The target was S23 ribosomal protein: MKFKKLDVWKESARLCVEVYKNLGTLRDYGFRDQITRSALSIPSNIAEGEERESLKDSIRFLNIAKGSTAELITQIYIGIEIGYVEQALGKDLLNKATTISHQLGALIRARKKRNTNQS

The starting design was an 81-residue minibinder: NRELVRRFRRRVEAARRAGDSEALKRISHEVLAVGQGTPGIDRDALRYFRQLVRLIDDDDVSVDDRVFALDVMLTILAAAD

Co-folded model of the target and the binder:
């Protein structure tokens, strides 16, 4: 499985675990369900993209993962503002999510370059 | 399901200490089956569970990576209620 060796996959899985551990017991079930779904979607779509043989499909799934990262970042900001996410935890989660977003962007660009060179 | 997750974690730790990759593979399939029967584990989480089982089943995966993937599965399962 190629995705097991990607730093971004491992970091997104760790971020997902942190979100579930710290926010999975919130009583605002709507917010809880949305933020845990966003966090889970990141490593799941990275894994899906790495299972694909097509570069175009791989890029598509990585873009979905990057979109989910942006959703998670927004939800963490909202969570801090409304008091569901403690500020120190929120800062840590944001730093990790931002790093993952940058890593996904770099990976997408690298794969787009390979796809163009193969066409 | 907290007690079930604690029992799984004890079994995972024992398998880790023994370097028992086959036990870790068996545990992962059991955790997936429990997830399939758990109302709080939706379709997206089950898809991710299946991806993690495939990683754990891969003969080239280290014991540490198998334990990492099982910890992810068990954390998600523990949060489901």
């Amino acid at each position: 499985m190629k995705f097991k060796k990607l730093d971004v996959w491992k970091e997104s899985a760790r971020l997902c675990v942190e979100v579930y551990k710290n926010l999975g017991t919130l009583r605002d079930y709507g917010f809880r369900d949305q933020i845990t779904r966003s966090a889970l979607s990141i490593p799941s779509n990275i894994a899906e993209g790495e299972e694909r043989e097509s570069l175009k499909d791989s890029i598509r799934f990585l873009n979905i993962a990057k979109g989910s990262t942006a959703e998670l970042i927004t939800q963490i900001y909202i969570g801090i503002e409304i008091g569901y996410v403690e500020q120190a935890l929120g800062k840590d989660l944001l730093n990790k999510a931002t790093t993952i977003s940058h890593q996904l962007g770099a990976l997408i660009r690298a794969r787009k370059k390979r796809n163009t060179n193969q066409s | 399901n907290r007690e079930l997750v604690r029992r799984f974690r004890r079994r995972v730790e024992a398998a880790r200490r023994a370097g028992d990759s086959e036990a870790l593979k068996r545990i992962s399939h059991e955790v997936l089956a429990v997830g399939q029967g758990t109302p709080g584990i939706d379709r997206d989480a089950l898809r991710y569970f299946r991806q993690l089982v495939r990683l754990i089943d891969d003969d080239d995966v280290s014991v540490d990576d198998r334990v990492f993937a099982l910890d992810v599965m068990l954390t998600i399962l523990a949060a489901a209620d």

All structures and binding outcomes here were predicted by a model, and none was measured in an experiment.

## Candidate 1

The swaps D65→H and F68→L, both in the binder's fourth helix, gave a poorer predicted binder than the start. D65 had formed a salt bridge with target K10, which histidine merely touched. F68 had lain against target W9, A13 and R14, whereas the smaller leucine reached W9 and K10. Either the lost charge pair or the lost ring could have been responsible.

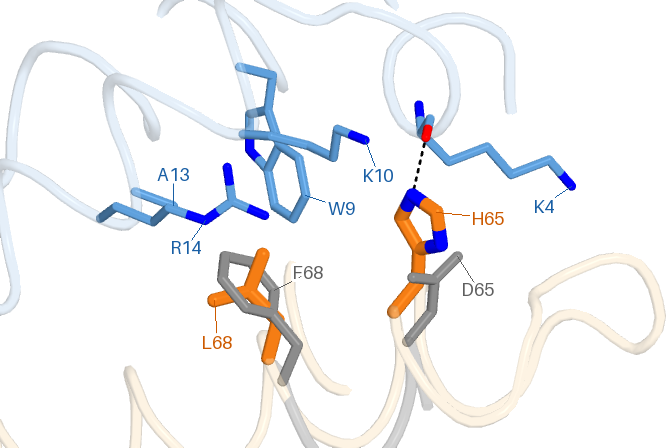
Binder F68→L and D65→H beside target K4, W9, K10, A13 and R14, with old side chains gray, new ones orange and target residues blue. Here and below, any dashes link polar atoms that lie close in one sampled model; the description keeps to bonds found in a majority of the models.

## Candidate 2

With D60→W in a loop and T75→M in helix 4, the design was predicted to bind far more weakly. D60 had only grazed target K4, while T75 had rested against target V17 and K21. The candidate could not be placed reliably on the target, so there were no new contacts to interpret.

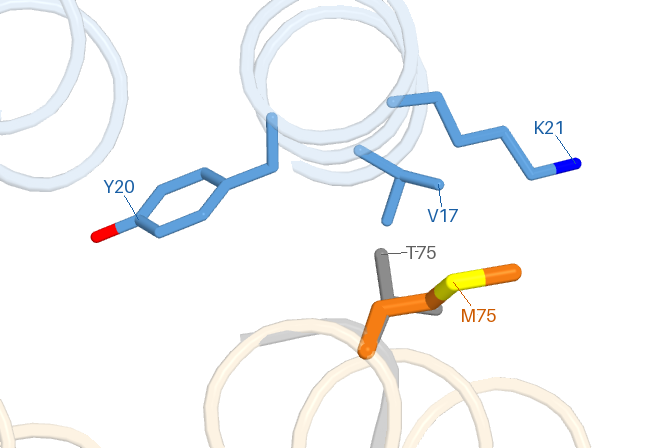
Binder T75→M near target V17, Y20 and K21.

## Candidate 3

R54→K in helix 3 and V72→L in helix 4 were predicted to diminish binding greatly. Position 54 traded contact with target M1 for a salt bridge to target E51. L72 kept valine's contact with target V17 and added A13, but binder T75 lost touch with V17. The longer leucine may have disturbed a close fit, though the contacts did not explain so large a drop.

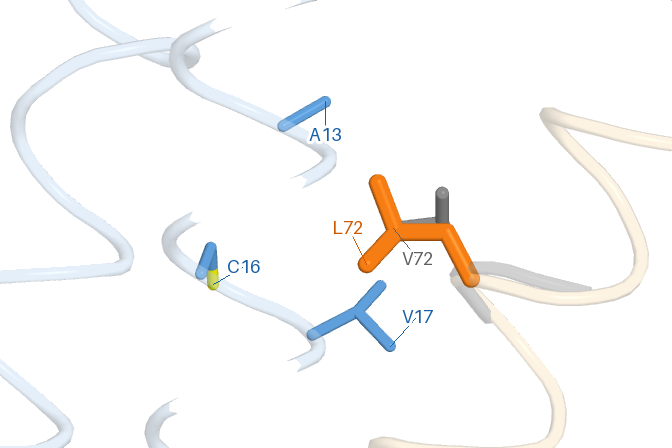
Binder V72→L facing target A13, C16 and V17.

## Candidate 4

Pairing Q51→F in helix 3 with I76→F in helix 4 made a far poorer predicted binder. Q51 had hydrogen-bonded to target S44, including its backbone, and to target E48. Phenylalanine, unable to make those bonds, leaned on target W9, A47 and E51. F76 kept target Y20 and added C16 and L40. Other contacts rearranged, with losses at target M1 and K4. The added aromatic surface apparently did not repay what it displaced.

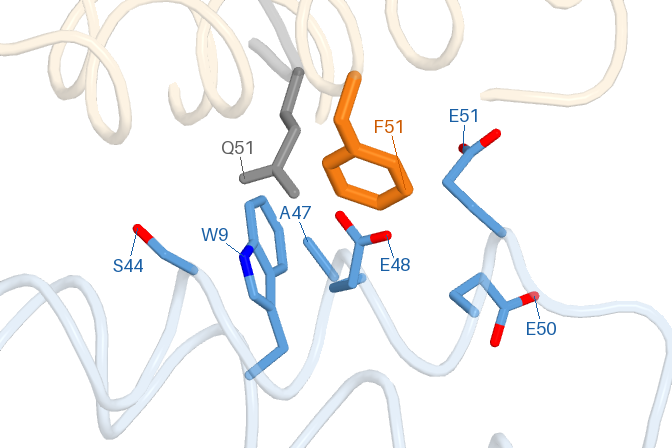
Binder Q51→F among target W9, S44, A47, E48 and E51.

## Candidate 5

The single swap L55→E, in helix 3, was predicted to boost binding. Leucine had sat against target F3, K4 and W9. Glutamate kept F3, touched target M1 and hydrogen-bonded to its backbone, while binder R54 and D58 gave up their M1 contacts. Binder F68 also picked up target K10.

A glutamate offers both a short hydrocarbon stem and a charged tip that accepts hydrogen bonds, which plausibly suited the target's lysine-rich N-terminus. This candidate replaced the start as the running best.

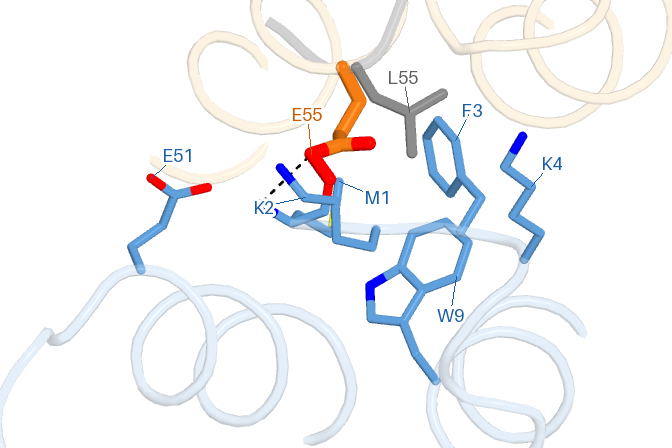
Binder L55→E beside target M1, K2, F3, K4 and W9.

## Candidate 6

Q51→S and F68→D together produced a much poorer predicted binder, for which no trustworthy placement emerged. Serine was probably too short to reproduce Q51's hydrogen bonds to target S44 and E48. Aspartate put a charge where the F68 ring had covered target W9, K10, A13 and R14, and burying a charge is usually costly. The two effects could not be separated.

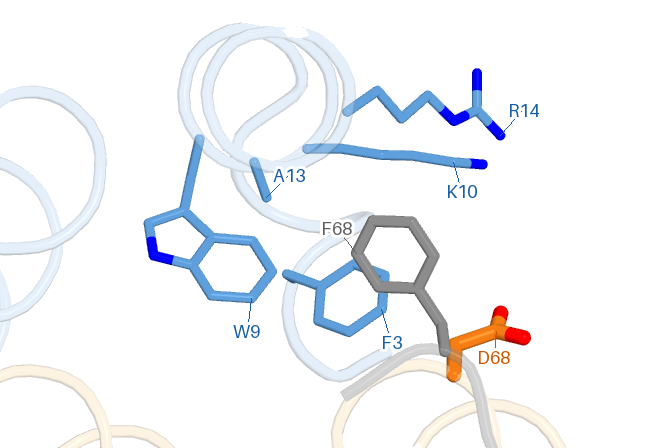
Binder F68→D near target W9, K10, A13 and R14.

## Candidate 7

Carrying Y48→F in helix 3 and V61→T in the following loop, this candidate was predicted to bind more tightly. F48 touched target L40, P43 and S44 just as tyrosine had, so those contacts did not need the hydroxyl. V61 had no stable partner in the running best, but the similarly sized threonine hydrogen-bonded to target K4. Binder E55 also gained a salt bridge to that lysine. Neither swap was tested alone, and both entered the running best.

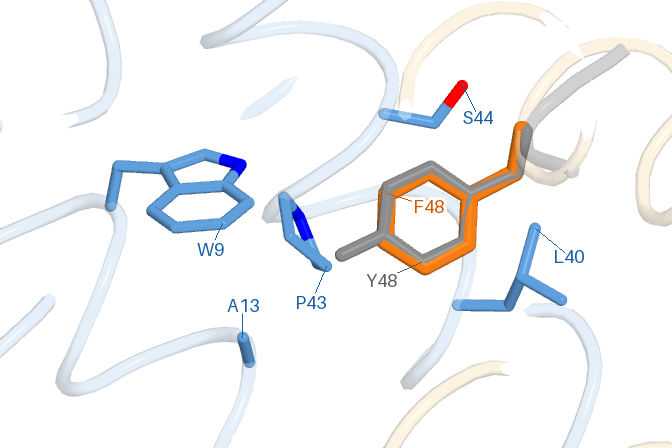
Binder Y48→F with target W9, L40, P43 and S44.

## Candidate 8

A better predicted binder came from D58→E in the loop and A69→M in helix 4. Position 58 exchanged a salt bridge with target K4 for contact with target K2. Alanine at 69 had made no lasting contact, whereas the long, flexible methionine reached target W9. Binder Q51 and L52 also gained target F3, and E55 gained target K2. The pair seemed to fill out the packing around the target's N-terminal region, and both swaps joined the running best.

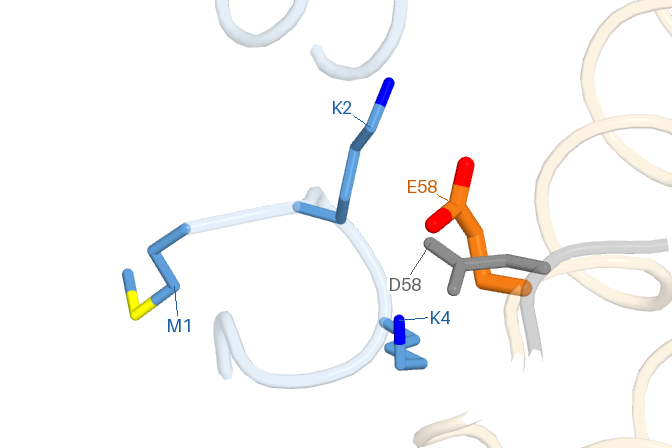
Binder D58→E next to target M1, K2 and K4.

## Candidate 9

A45→Y in helix 3, combined with M69→I, was predicted to diminish binding sharply. A45 had scarcely reached target L40, while tyrosine lay against L40 and Y20 and hydrogen-bonded to the latter. The shorter, branched I69 almost lost target W9. Thinner packing there or too much bulk at 45 may have outweighed the new hydrogen bond.

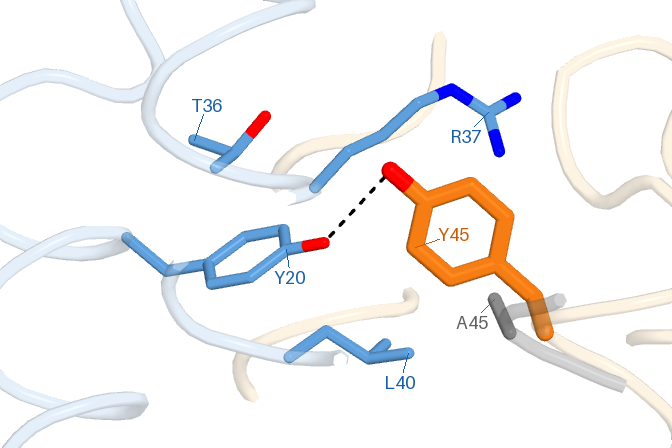
Binder A45→Y beside target Y20, T36, R37 and L40.

## Candidate 10

After the helix 3 swaps D44→V and E55→W, the design was predicted to bind much more weakly. Valine forfeited D44's salt bridge to target R37. E55 had lain along target K2, F3 and K4, bonding to the backbone of the last two and pairing with K4's charge, but tryptophan touched only target W9. The binder shifted, losing further contacts with target F3 and K4, perhaps because two separate acidic anchors had gone at once.

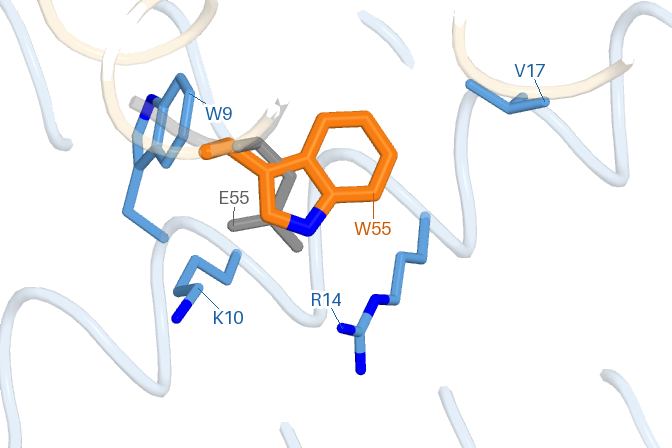
Binder E55→W near target W9, K10, R14 and V17, with the old binder laid onto the new pose.

## Candidate 11

T61→E with D65→W yielded a poorer predicted binder. E61 replaced threonine's hydrogen bond to target K4 with a salt bridge. W65 spread over target K4, W9 and K10 but sacrificed the salt bridge to K10, and binder L52 and E55 lost some packing at the target's N-terminus. As in candidate 1, losing D65 accompanied a decline, although a second swap again clouded the cause.

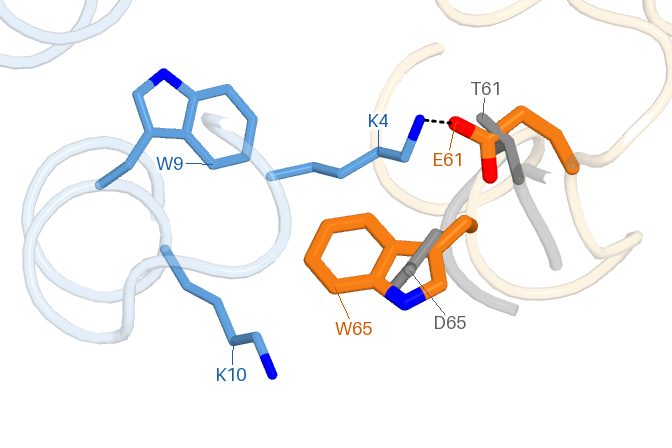
Binder D65→W and T61→E around target K4, W9 and K10.

## Candidate 12

On its own, F48→M was predicted to diminish binding. Methionine met the same target residues as phenylalanine, L40, P43 and S44, although binder L52 lost contact with target F3. Touching the same partners need not mean fitting them equally well, and a rigid, flat ring probably covered this patch better than a flexible chain.

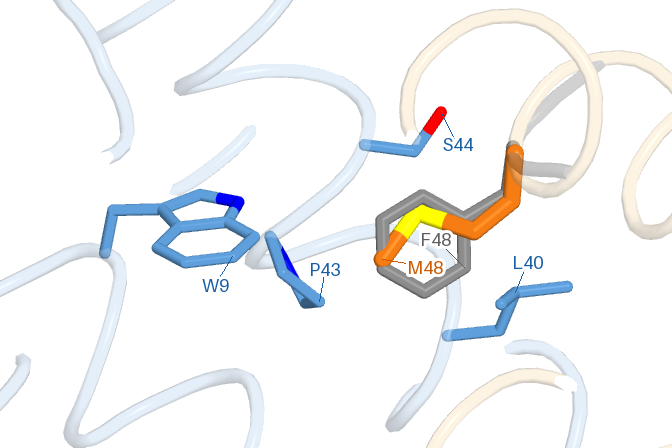
Binder F48→M against target W9, L40, P43 and S44.

## Candidate 13

Predicted binding was essentially unchanged by R47→H and Q51→M in helix 3. R47's salt bridge to target E48 became a hydrogen bond. M51 gave up glutamine's hydrogen bonds and its contact with target F3, and instead lay along target S44, A47, E48 and E51. Packing by an unbranched side chain may therefore have stood in for the polar bonds. The running best was kept as it was.

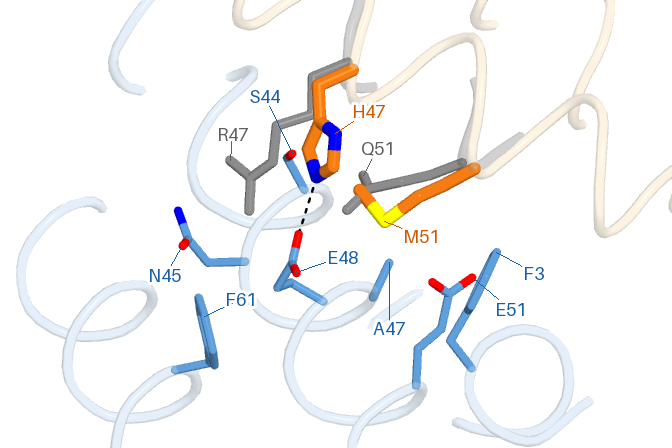
Binder Q51→M and R47→H near target F3, S44, A47, E48 and E51.

## Candidate 14

The candidate with E58→W and I76→Y was a far poorer predicted binder. E58 had touched target K2, and I76 had nestled against target Y20 and L40. No dependable bound structure was obtained, leaving the cause open, though candidate 4 had also fared badly with a ring at 76.

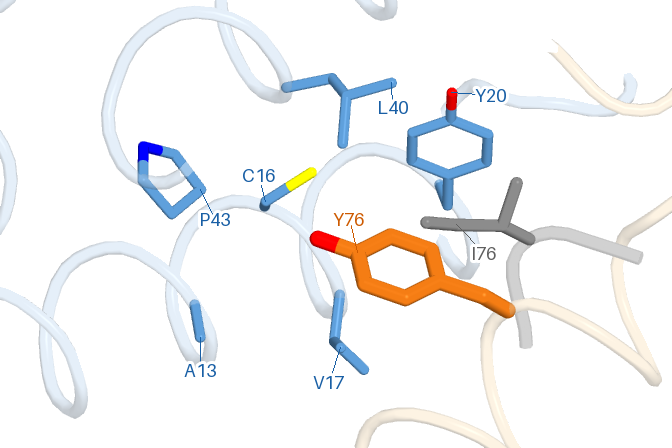
Binder I76→Y facing target C16, V17, Y20 and L40.

## Candidate 15

With R47→K and E55→D, two swaps that preserve charge, the design was predicted to bind more weakly. K47 retained the salt bridge to target E48. D55, one methylene shorter than glutamate, no longer held target K2, F3 or K4. Binder Q51 and L52 also lost F3, and T61 lost its hydrogen bond to K4. The contacts suggested that position 55 needed reach as well as charge, though that swap was not isolated.

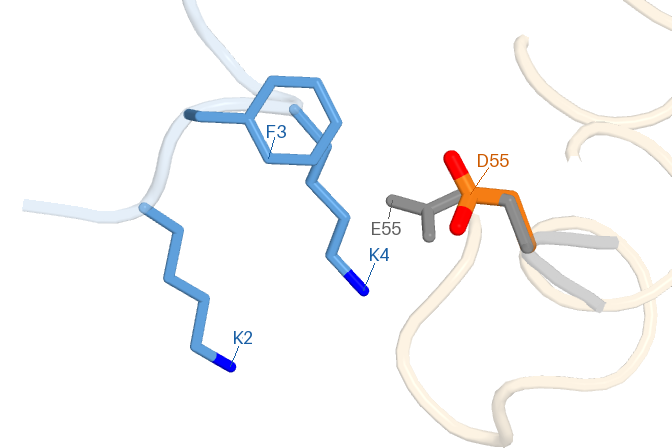
Binder E55→D beside target K2, F3 and K4.

## Candidate 16

A45→W and D65→P were predicted to diminish binding severely. Like the earlier tyrosine, W45 reached target Y20 and L40 and hydrogen-bonded to Y20. P65 lost the salt bridge to target K10 and, lacking a backbone amide hydrogen, may have unsettled helix 4. Binder E55 also came close to the like-charged target E51. Any of these changes could have contributed.

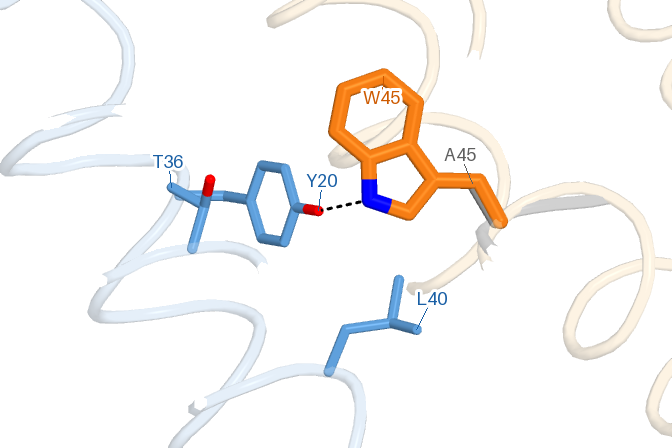
Binder A45→W next to target Y20, T36 and L40.

## Candidate 17

I76→R alone made a much poorer predicted binder. Arginine kept isoleucine's contacts with target Y20 and L40 and added a hydrogen bond to Y20, while binder F48 gained target W9. The contacts themselves did not explain the drop. One likely cost was drawing a charged group out of water onto a hydrophobic patch.

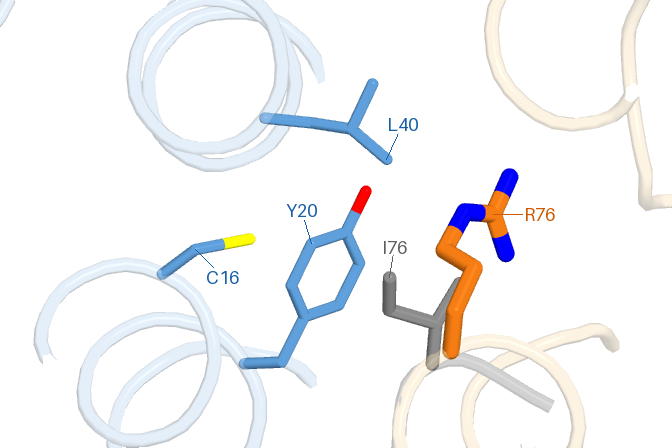
Binder I76→R with target C16, Y20 and L40.

## Candidate 18

With only F68→Y, the design was predicted to bind far more weakly. The ring stayed on target W9 and A13, but packing against R14 gave way to hydrogen bonds with the backbone of target K10 and R14. Helical backbone groups already have bonding partners, so the new bonds may not have repaid the cost of burying and accommodating a hydroxyl.

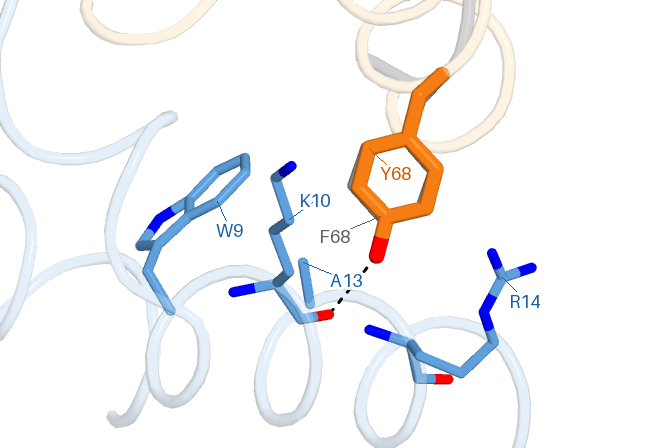
Binder F68→Y against target W9, K10, A13 and R14.

## The final design

Candidate 8 was the best overall, carrying Y48→F, L55→E, D58→E, V61→T and A69→M. It was a far better predicted binder than the start, and its interface was modelled with confidence.

Its sequence was: NRELVRRFRRRVEAARRAGDSEALKRISHEVLAVGQGTPGIDRDALRFFRQLVREIDEDDTSVDDRVFMLDVMLTILAAAD

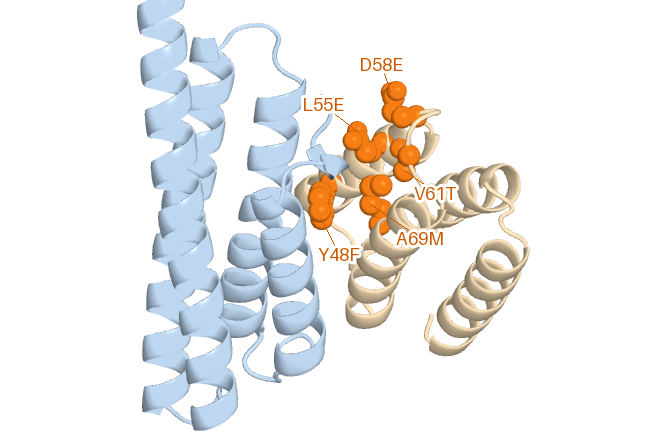
The whole final complex, with the target pale blue, the binder pale orange and side chains that differ from the start as orange spheres.

The predictions favored a hydrophobic face on binder helices 3 and 4. Phenylalanine at 48 covered target L40, P43 and S44, while binder L52, F68 and M69 gathered around target W9. The modestly sized V72, T75, I76 and A79 met the patch around target V17 and Y20.

Around that face, they favored complementary polar groups. The clearest was glutamate at 55, long enough to reach the target's N-terminal backbone and K4, with binder E58, D60 and T61 engaging the same stretch. Binder D42 and D44 paired with target R37, D65 with target K10, R47 with target E48, and R54 with target E51. Position 51 suited glutamine, though methionine was tolerated alongside H47.

The predictions weighed against methionine at 48, tyrosine at 68 and arginine at 76, each tested alone. Less certainly, because the swaps came in pairs, they disfavored large rings at 45 or 76, shortening or enlarging E55, and removing D65. An extra contact or hydrogen bond was often not enough to boost predicted binding.